Computed substitutions in a nanobody against a cupin domain-containing protein

The target is a cupin domain-containing protein from Rivihabitans pingtungensis.

Target sequence: MLESVRFAGQCVELWHWQLAPGVTYEAEPDPPGSQEMLYIISGELVLTLDGLLRPLVTGTSIAFASDQPYRFHNPGPFMLRFSKNVLLAAE
Starting nanobody sequence: QVQLVESGGGLVQAGDSLRLSCAASGRTDSLYAVAWFRQAPGKEREFVAAITWKGRNKYYADSVRGRFTISKDNAKNTVNLRMNSLKSEDTAIYYCAAGTRRDYDGPAFAEDYDYWGQGTQVTVSS

The two are predicted to dock like this:
Amino acid sequence: MLESVRFAGQCVELWHWQLAPGVTYEAEPDPPGSQEMLYIISGELVLTLDGLLRPLVTGTSIAFASDQPYRFHNPGPFMLRFSKNVLLAAE
Amino acid sequence: QVQLVESGGGLVQAGDSLRLSCAASGRTDSLYAVAWFRQAPGKEREFVAAITWKGRNKYYADSVRGRFTISKDNAKNTVNLRMNSLKSEDTAIYYCAAGTRRDYDGPAFAEDYDYWGQGTQVTVSS
Repeated sequence: MLESVRFAGQCVELWHWQLAPGVTYEAEPDPPGSQEMLYIISGELVLTLDGLLRPLVTGTSIAFASDQPYRFHNPGPFMLRFSKNVLLAAE
Repeated sequence: QVQLVESGGGLVQAGDSLRLSCAASGRTDSLYAVAWFRQAPGKEREFVAAITWKGRNKYYADSVRGRFTISKDNAKNTVNLRMNSLKSEDTAIYYCAAGTRRDYDGPAFAEDYDYWGQGTQVTVSS
């Protein structure tokens, strides 16, 4: 985690993430109402939401509801790098 | 400050299942993640799977995804690797490793782990 701030009982985080070639990250749901934004710095990320796959190439972005199970997969031969913003809803 | 003891290795046939266990003791409250690595003869150490110490998030290498499951037993401070559909390619010494660094999201690198078990041999015959 690079930075975090609090606003109106919510926490907003900024991350720089790395994921090695051929690795899958399986995430448990964040609190209800939580969201994430991704920006792909280098490599390719495959995002899986509710069984649906969405490939993201370098220079692309996405926002998604993170209060559900999701996965990040690096299908490529190089280190995947991306920035991640997390909006954690109040408990 | 953290000790790791692996168990559950052995000789099995292709298609069999095994369950490896890693018992953690000592100052485990500082841990961020526990992982399994493996090393086959003549090969470099390879990442297998990892779990965050809070027991919620998991990482898998492509070579094992769908066949292996990592989990944590909080009551016993034990991380388990259930290995199904074993192949001869899974033959290796399996190492449990634990790390404390919270600012890295790359659990696949052995350099990120501070504590290591002695290893347990898994041999899969055809």

Every structure and every effect on binding reported here was computed by models, and none has been checked at the bench. Residues are numbered sequentially along each chain as shown.

1. The first mutant carried two neighboring swaps in CDR2 of the starting nanobody, K58L and Y59N. K58 formed a backbone-to-backbone hydrogen bond with target E26, while the ring of Y59 lay against target L19, V23 and Y25. Together the swaps were expected to hurt badly: predicted binding was much weaker, and the starting design remained the running best. The mutant could not be placed reliably on the target, so its new contacts cannot be read. Loss of the large aromatic surface at 59 may have contributed, but the pair does not separate the two effects.

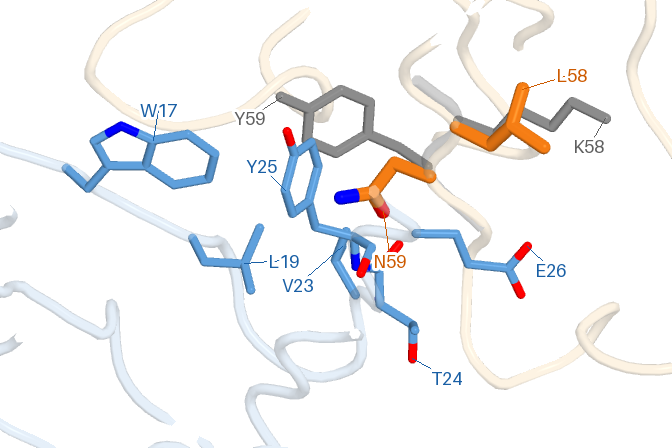
Close-up of Y59N and K58L, with the mutant laid onto the earlier design's pose; the old side chains are gray, the new ones orange, and target residues W17, L19, V23, T24, Y25 and E26 blue. In every panel, a dashed line is a polar contact in that particular model; the text follows the consensus of the predictions, so the two can differ.

2. The second mutant held a single CDR3 swap, Y104P. In the running best, Y104 made no lasting contact with the target. Predicted binding was essentially unchanged, and the swap was not carried forward. P104 made no steady contact either, which agrees with the flat result: a large aromatic residue was exchanged for a small, rigid one at a position that was not engaging the target in either model.

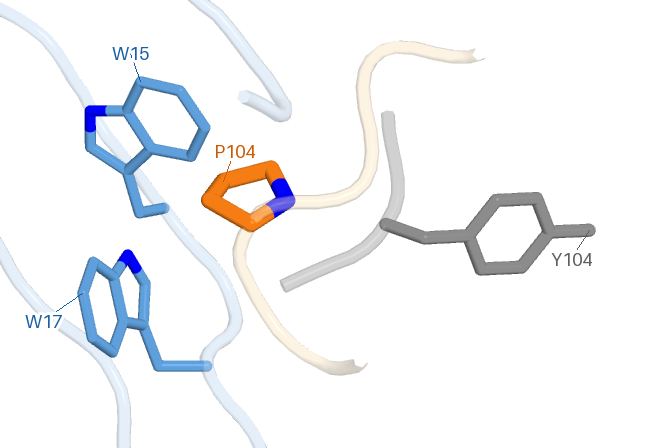
Close-up of Y104P, with the old binder laid onto the new pose and target residues W15 and W17 drawn.

3. Three swaps were then combined: Y59H in CDR2, and D105I and G106A in CDR3. Y59 covered target L19, V23 and Y25, D105 rested on target W17, and G106 only grazed target Q18. Predicted binding was much weaker, and the running best was kept. Again no dependable placement emerged, so the fate of the individual contacts is unknown. Histidine is smaller and more polar than tyrosine and would probably cover less of the nonpolar surface, but the CDR3 swaps may also have contributed.

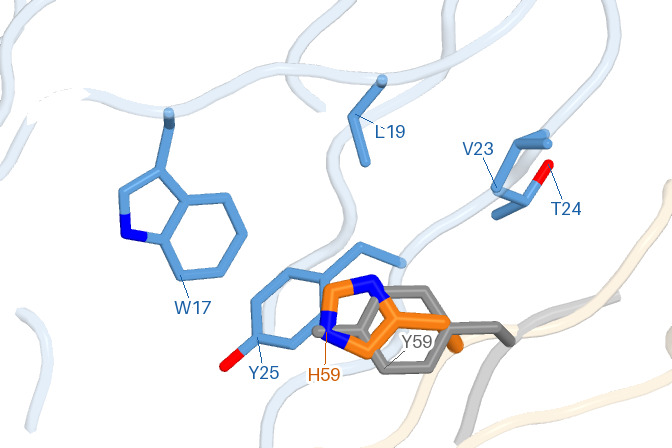
Close-up of Y59H, with target residues W17, L19, V23, T24 and Y25 drawn.

4. This mutant joined A33L in CDR1 to R102E and D105N in CDR3. A33 did not touch the target, R102 came only lightly against target W15, and D105 sat against target W17. The combination was expected to help: predicted binding was stronger, and all three swaps passed into the running best. N105 stayed against W17 and its side chain gained a hydrogen bond to the backbone of target H16, whereas L33 and E102 had no steady contact. The neutral amide at 105 may suit this stretch better than a charged acid, although the gain cannot be assigned to one swap.

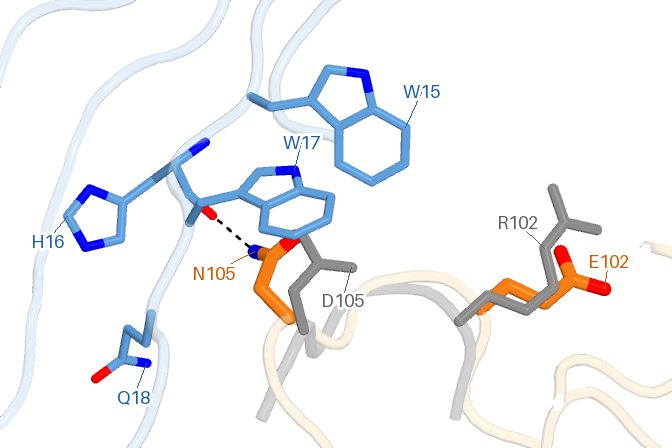
Close-up of D105N and R102E, with target residues W15, H16, W17 and Q18 drawn.

5. Position 105 was next changed alone, by N105T. In the running best, N105 bonded through its side chain to the H16 backbone and lay against W17 of the target. The swap made little difference to predicted binding, and N105 was retained. T105 gave up the hydrogen bond but rested on both W15 and W17. Added contact with the tryptophans may have offset the lost polar interaction, since threonine carries a methyl group as well as a hydroxyl.

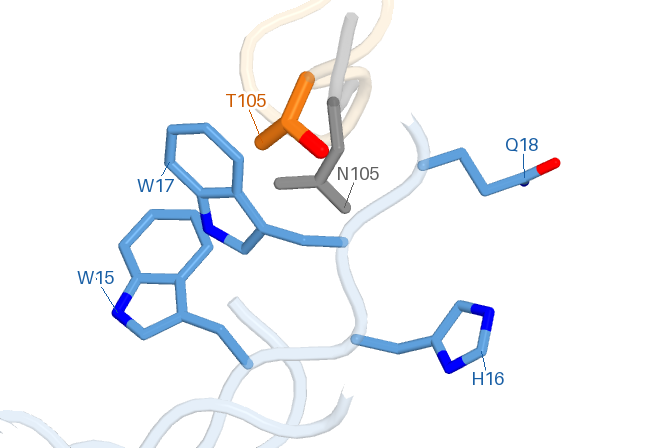
Close-up of N105T, with target residues W15, H16, W17 and Q18 drawn.

6. Three CDR2 swaps followed together: R56H, N57E and Y59Q. R56 lightly met target E28. N57 packed against target Y25, with side-chain hydrogen bonds to Y25 and to the backbone of E28, and Y59 covered L19, V23 and Y25. This mutant was expected to bind far more weakly, so the running best stood. Its position on the target was too uncertain to interpret contact by contact. A negative charge at 57, close to target E28, and the loss of an aromatic ring at 59 are both plausible causes, but they were not separated.

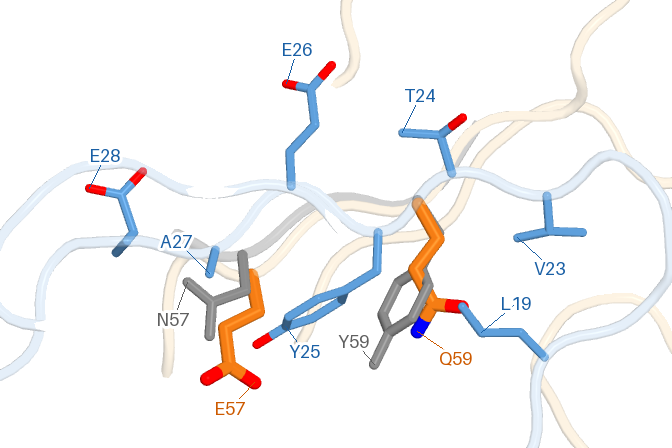
Close-up of N57E and Y59Q, with target residues L19, V23, T24, Y25, E26, A27 and E28 drawn.

7. The next mutant left Y59 intact and combined R56E and N57H in CDR2 with D103S in CDR3. R56 was lightly in touch with target E28, N57 made the Y25 and E28 interactions described above, and D103 brushed target M1. The changes were expected to hurt severely, and none was kept. H57 still packed on and hydrogen-bonded to Y25 but lost its bond to the E28 backbone, while S103 lost its contact. E56 sat loosely near E26, A27 and E28, where repulsion between like charges may have contributed. Elsewhere, E102 gained a side-chain bond to the M1 backbone and packing on W15, and Y104 gained a backbone hydrogen bond to Q18; these gains did not rescue the mutant.

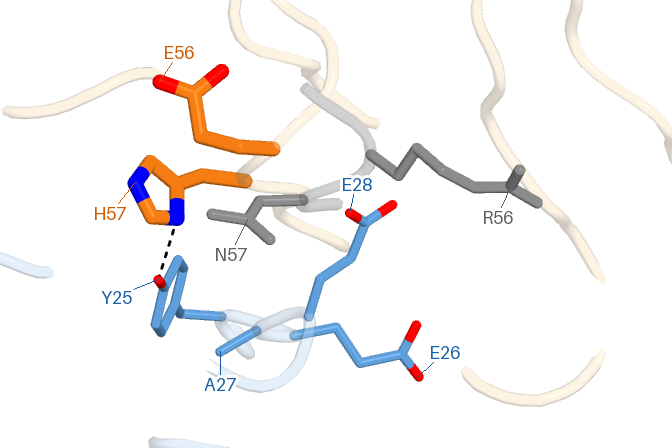
Close-up of N57H and R56E, with target residues Y25, E26, A27 and E28 drawn.

8. A single CDR3 swap, P107A, was made at a position with no steady target contact in the running best. Predicted binding was stronger, and A107 was carried forward. The new alanine did not touch the target either, so the contacts do not explain the improvement. Replacing a rigid proline may have let the loop settle differently, but that remains a guess.

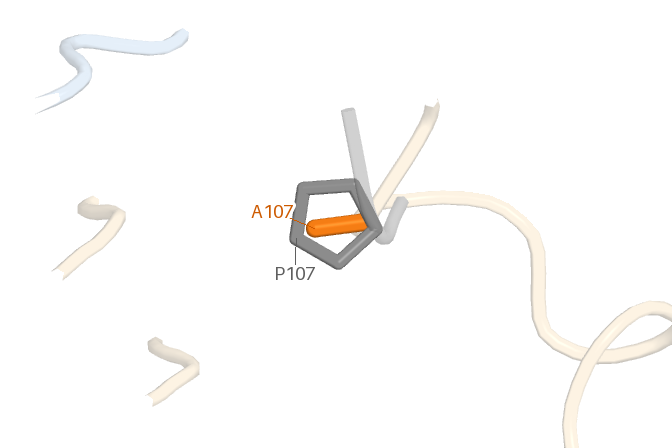
Close-up of P107A, where no target residue is close enough to be drawn.

9. V34M changed a CDR1 residue that, like P107 before it, had no steady contact with the target. Predicted binding stayed about level, and V34 was retained. M34 made no target contact of its own, although N105 no longer packed on W17 in the new model. Exchanging one nonpolar side chain for another, away from the target, is consistent with a small effect.

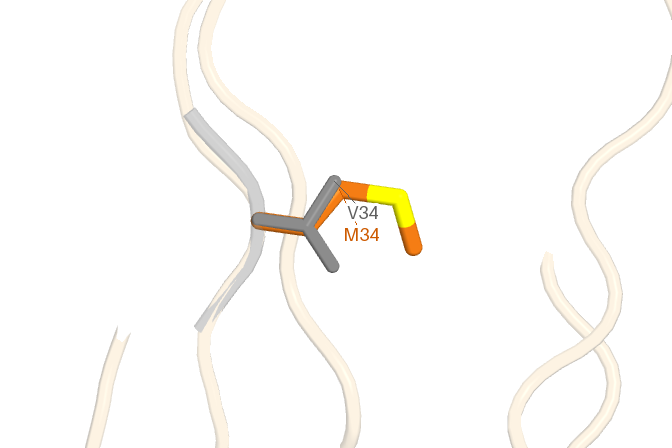
Close-up of V34M, where no target residue is close enough to be drawn.

10. Y104P returned, this time alongside a second CDR3 swap, F109I. Y104 had no steady target contact in the running best, while F109 packed on target A20 and M79. The pair was expected to help, with stronger predicted binding, and both swaps joined the running best. P104 now lay against W15 and W17, and N105 gained packing on Q18, while I109 lost the contacts F109 had made. Proline's compact nonpolar ring may suit the two tryptophans. Y104P alone had been neutral in the starting design, so the benefit may depend on F109I, on the earlier swaps, or on both.

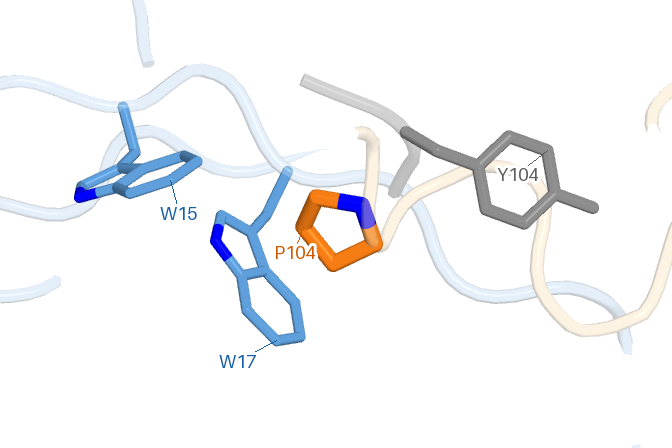
Close-up of Y104P, with target residues W15 and W17 drawn.

11. R56H and Y59S were then tried together in CDR2. R56 now packed against target E28, and Y59 retained its contacts with L19, V23 and Y25. Predicted binding fell sharply, leaving the running best unchanged. H56 still packed on E28, but S59 made only slight contact with V23, T24 and Y25. In CDR3, P104 lost its packing on W17 and N105 lost its side-chain bond to the Q18 backbone. Serine is small and polar, so it probably left much of the surface under Y59 uncovered.

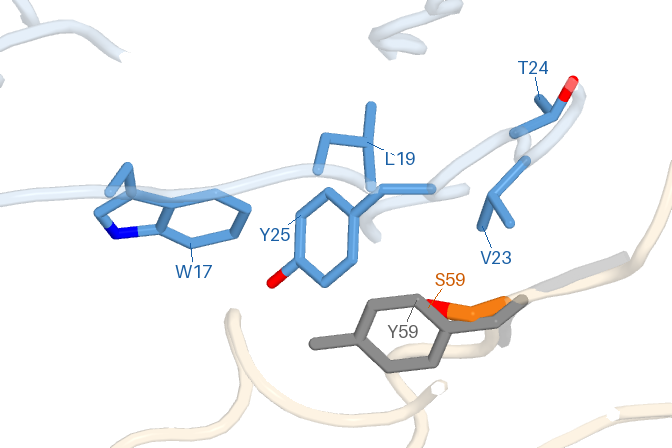
Close-up of Y59S, with target residues W17, L19, V23, T24 and Y25 drawn.

12. With Y59 in place, N57Y and K58L altered the two residues before it. N57 packed on Y25 and hydrogen-bonded through its side chain to Y25 and the E28 backbone; K58 held its backbone-to-backbone bond with E26. The double swap was expected to hurt, and the running best was kept. Y57 packed on Y25 and A27 without either hydrogen bond. L58 preserved the backbone link to E26, and R56 gained one with E28. A bulky ring may fit poorly where the small, polar asparagine had been, though K58L could also have played a part.

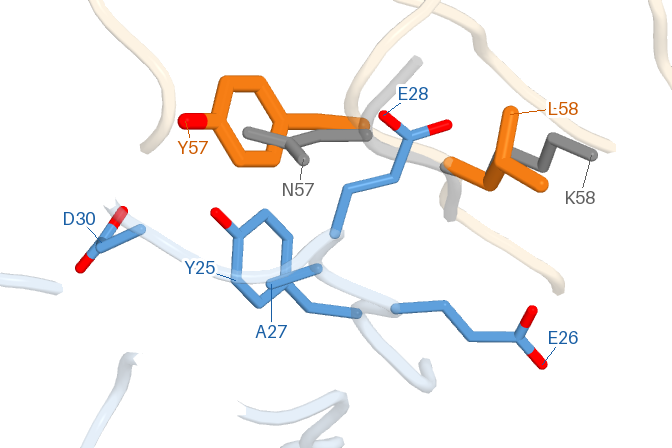
Close-up of N57Y and K58L, with target residues Y25, E26, A27, E28 and D30 drawn.

13. This mutant paired R56K with Y59I. R56 packed on target E28, and Y59 spanned L19, V23 and Y25. Much weaker binding was predicted, and neither swap was adopted. K56 kept its packing on E28 and added a salt bridge with target D30, but I59 reached only Y25. Isoleucine is nonpolar yet lacks an aromatic ring, which suggests that greasiness alone does not replace tyrosine here.

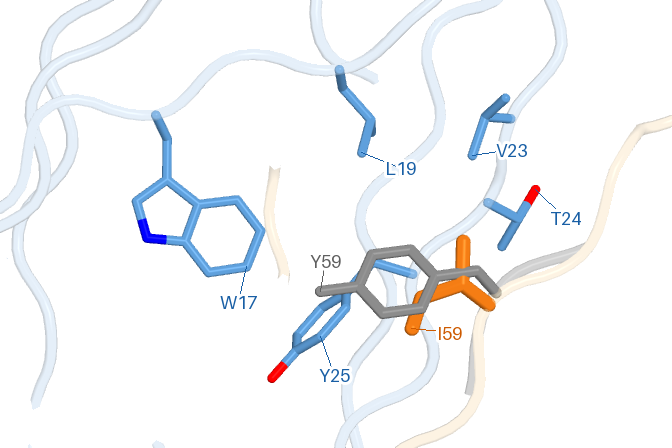
Close-up of Y59I, with target residues W17, L19, V23, T24 and Y25 drawn.

14. N57H and Y59Q were combined next. In the running best, N57 used both packing and side-chain hydrogen bonds at Y25 and the E28 backbone, beside the broad Y59 contact. The outcome was a large predicted loss, and the running best did not change. H57 kept its bond to Y25 and packed on Y25 and A27, but lost the bond to E28. Q59 packed only on Y25, and N105 no longer packed on Q18. Glutamine's polar, non-aromatic side chain was probably a poor stand-in for tyrosine, with N57H a possible second cost.

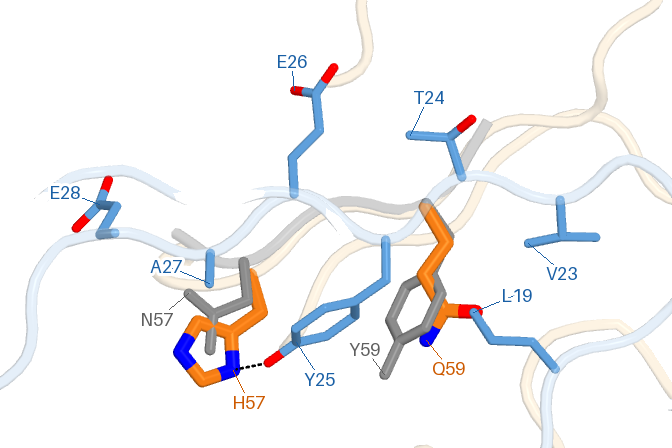
Close-up of N57H and Y59Q, with target residues L19, V23, T24, Y25, E26, A27 and E28 drawn.

15. One swap in each of two loops followed: Y59N in CDR2 and N105H in CDR3. Y59 packed on L19, V23 and Y25. N105 packed on W17 and Q18, with side-chain hydrogen bonds to the backbones of H16 and Q18. Predicted binding was far weaker, and both original residues stayed. N59 touched only Y25, and H105 packed on Q18 alone, without the hydrogen bonds. Contact was therefore lost at both sites, and the mutant cannot show how much each loss mattered.

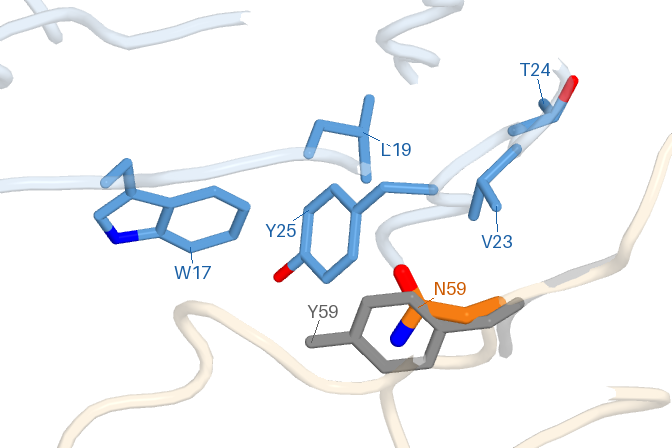
Close-up of Y59N, with target residues W17, L19, V23, T24 and Y25 drawn.

16. R56N, P104M and N105T were introduced together. R56 packed on E28, P104 on W15 and W17, and N105 on W17 and Q18, with its two side-chain bonds to the target backbone. There was no clear change in predicted binding, and the running best was retained. N56 packed on E28 and hydrogen-bonded to it. M104 lost steady contact, but T105 packed on W15 and W17 and kept a side-chain bond to the Q18 backbone. Threonine's contact with both tryptophans may have made up for what proline no longer supplied.

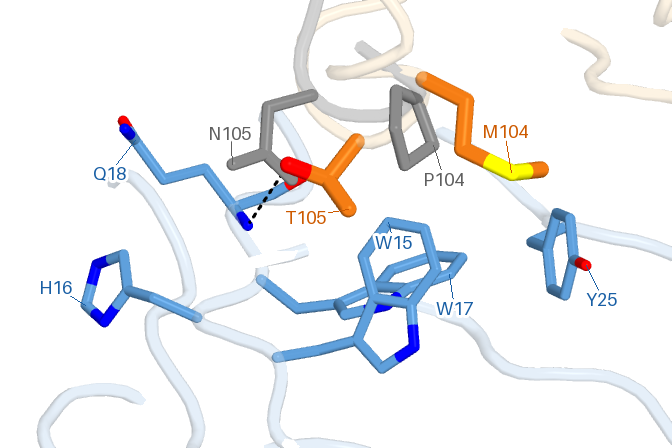
Close-up of N105T and P104M, with target residues W15, H16, W17, Q18 and Y25 drawn.

17. K58H and N105L were paired. K58 bonded to E26 through its backbone, and N105 made the W17, Q18 and backbone interactions already described. Predicted binding was weaker, so the running best stood. H58 kept the backbone bond to E26, but L105 only skimmed Q18. Leucine cannot form side-chain hydrogen bonds, which may account for part of the loss; a contribution from K58H cannot be excluded.

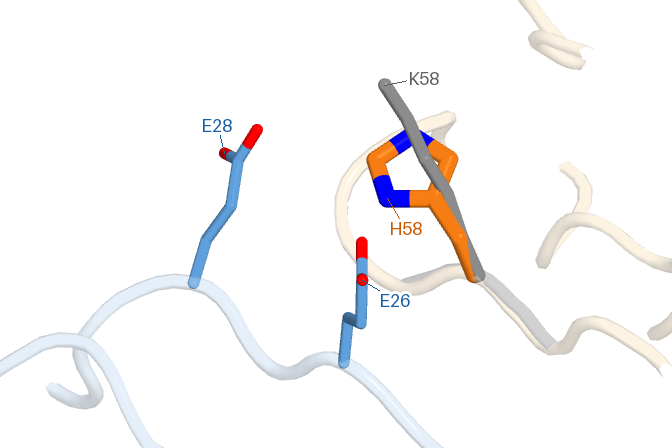
Close-up of K58H, with target residues E26 and E28 drawn.

18. N105Q tested position 105 by itself, replacing asparagine with a longer side chain bearing the same amide group. N105 packed on W17 and Q18 and bonded to the backbones of H16 and Q18. The swap was expected to hurt, and asparagine was kept. Q105 packed on H16, W17 and Q18 and retained the bond to the H16 backbone, but not the one to Q18. Its extra length may have made that second bond harder to keep.

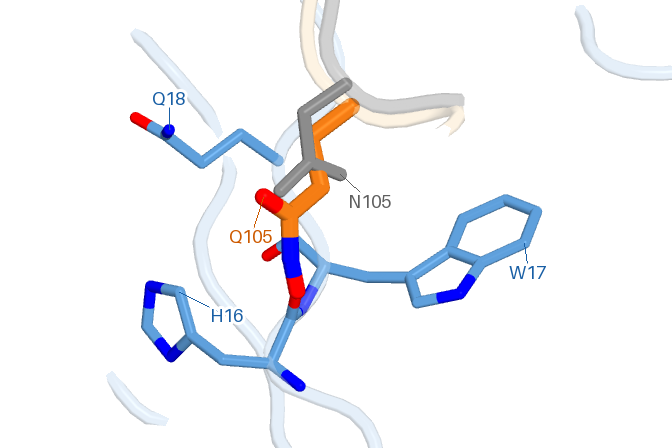
Close-up of N105Q, with target residues H16, W17 and Q18 drawn.

19. The last mutant joined N57P and Y59W in CDR2. N57 packed on Y25 and hydrogen-bonded to Y25 and the E28 backbone, while Y59 covered L19, V23 and Y25. Predicted binding was about equal to that of the running best, which was not replaced. P57 still packed on Y25 but lost both hydrogen bonds, and W59 packed on V23 and Y25. Tryptophan's large aromatic surface may have preserved enough contact to balance other losses.

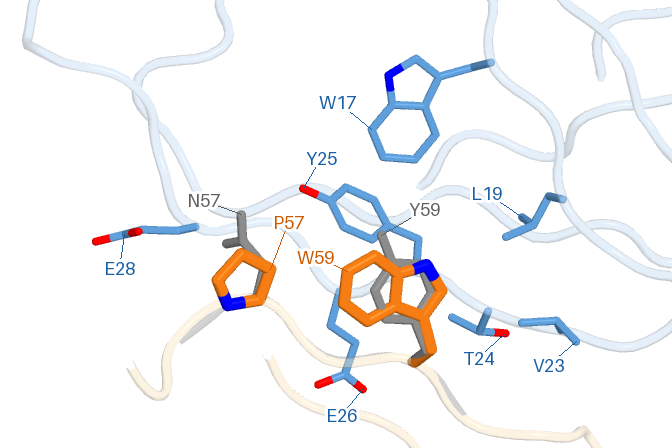
Close-up of Y59W and N57P, with target residues W17, L19, V23, T24, Y25, E26 and E28 drawn.

The best design overall was therefore the one formed in the tenth mutant. It carried A33L, R102E, Y104P, D105N, P107A and F109I, and its predicted binding was much stronger than that of the starting nanobody.

Final nanobody sequence: QVQLVESGGGLVQAGDSLRLSCAASGRTDSLYLVAWFRQAPGKEREFVAAITWKGRNKYYADSVRGRFTISKDNAKNTVNLRMNSLKSEDTAIYYCAAGTREDPNGAAIAEDYDYWGQGTQVTVSS

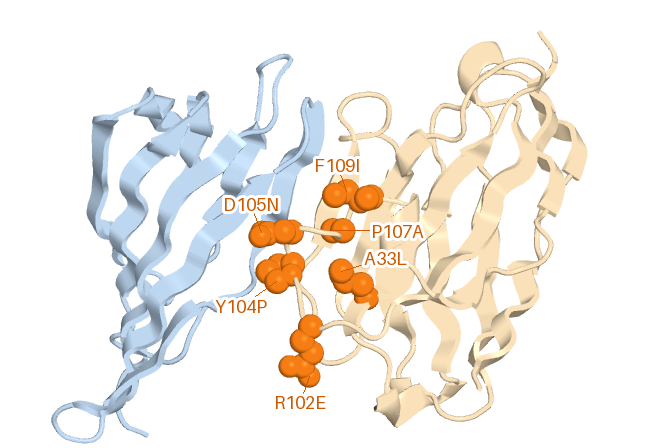
The whole final complex, with the target pale blue, the binder pale orange, and the side chains that differ from the start shown as orange spheres.

What this target wants from a binder, as far as the predictions go, is first a large aromatic side chain at position 59, set against target L19, V23 and Y25. Every mutant with serine, asparagine, glutamine, histidine or isoleucine there was predicted to be much weaker, although each carried other swaps. Tryptophan was the only replacement that held level, and it came with N57P.

At position 105, the predictions favored a compact side chain able to hydrogen-bond to the target backbone near H16 and Q18 while resting on W17. Asparagine served well and threonine was about equal, but glutamine alone was worse. Leucine and histidine also appeared in weaker mutants, each beside another swap. At 104, proline could pack on W15 and W17, but its value depended on the surrounding design.

Position 57 favored a modest side chain against Y25. Asparagine added hydrogen bonds, yet proline was tolerated alongside Y59W, so those bonds may not be essential. Tyrosine, histidine and glutamate appeared only in weaker combinations. Near target E26 and E28, position 56 is best kept free of negative charge; arginine packed on E28, and asparagine was tolerated in a neutral combination. At 58 the backbone bond to E26 survived changes of side chain, but neither leucine nor histidine brought a gain.

The framework contacts of F47, Y60, D62 and R65 were never varied, so keeping them is the cautious choice rather than a tested lesson. Finally, P107A shows that a residue without target contact can still shift the prediction, for reasons the contacts do not reveal.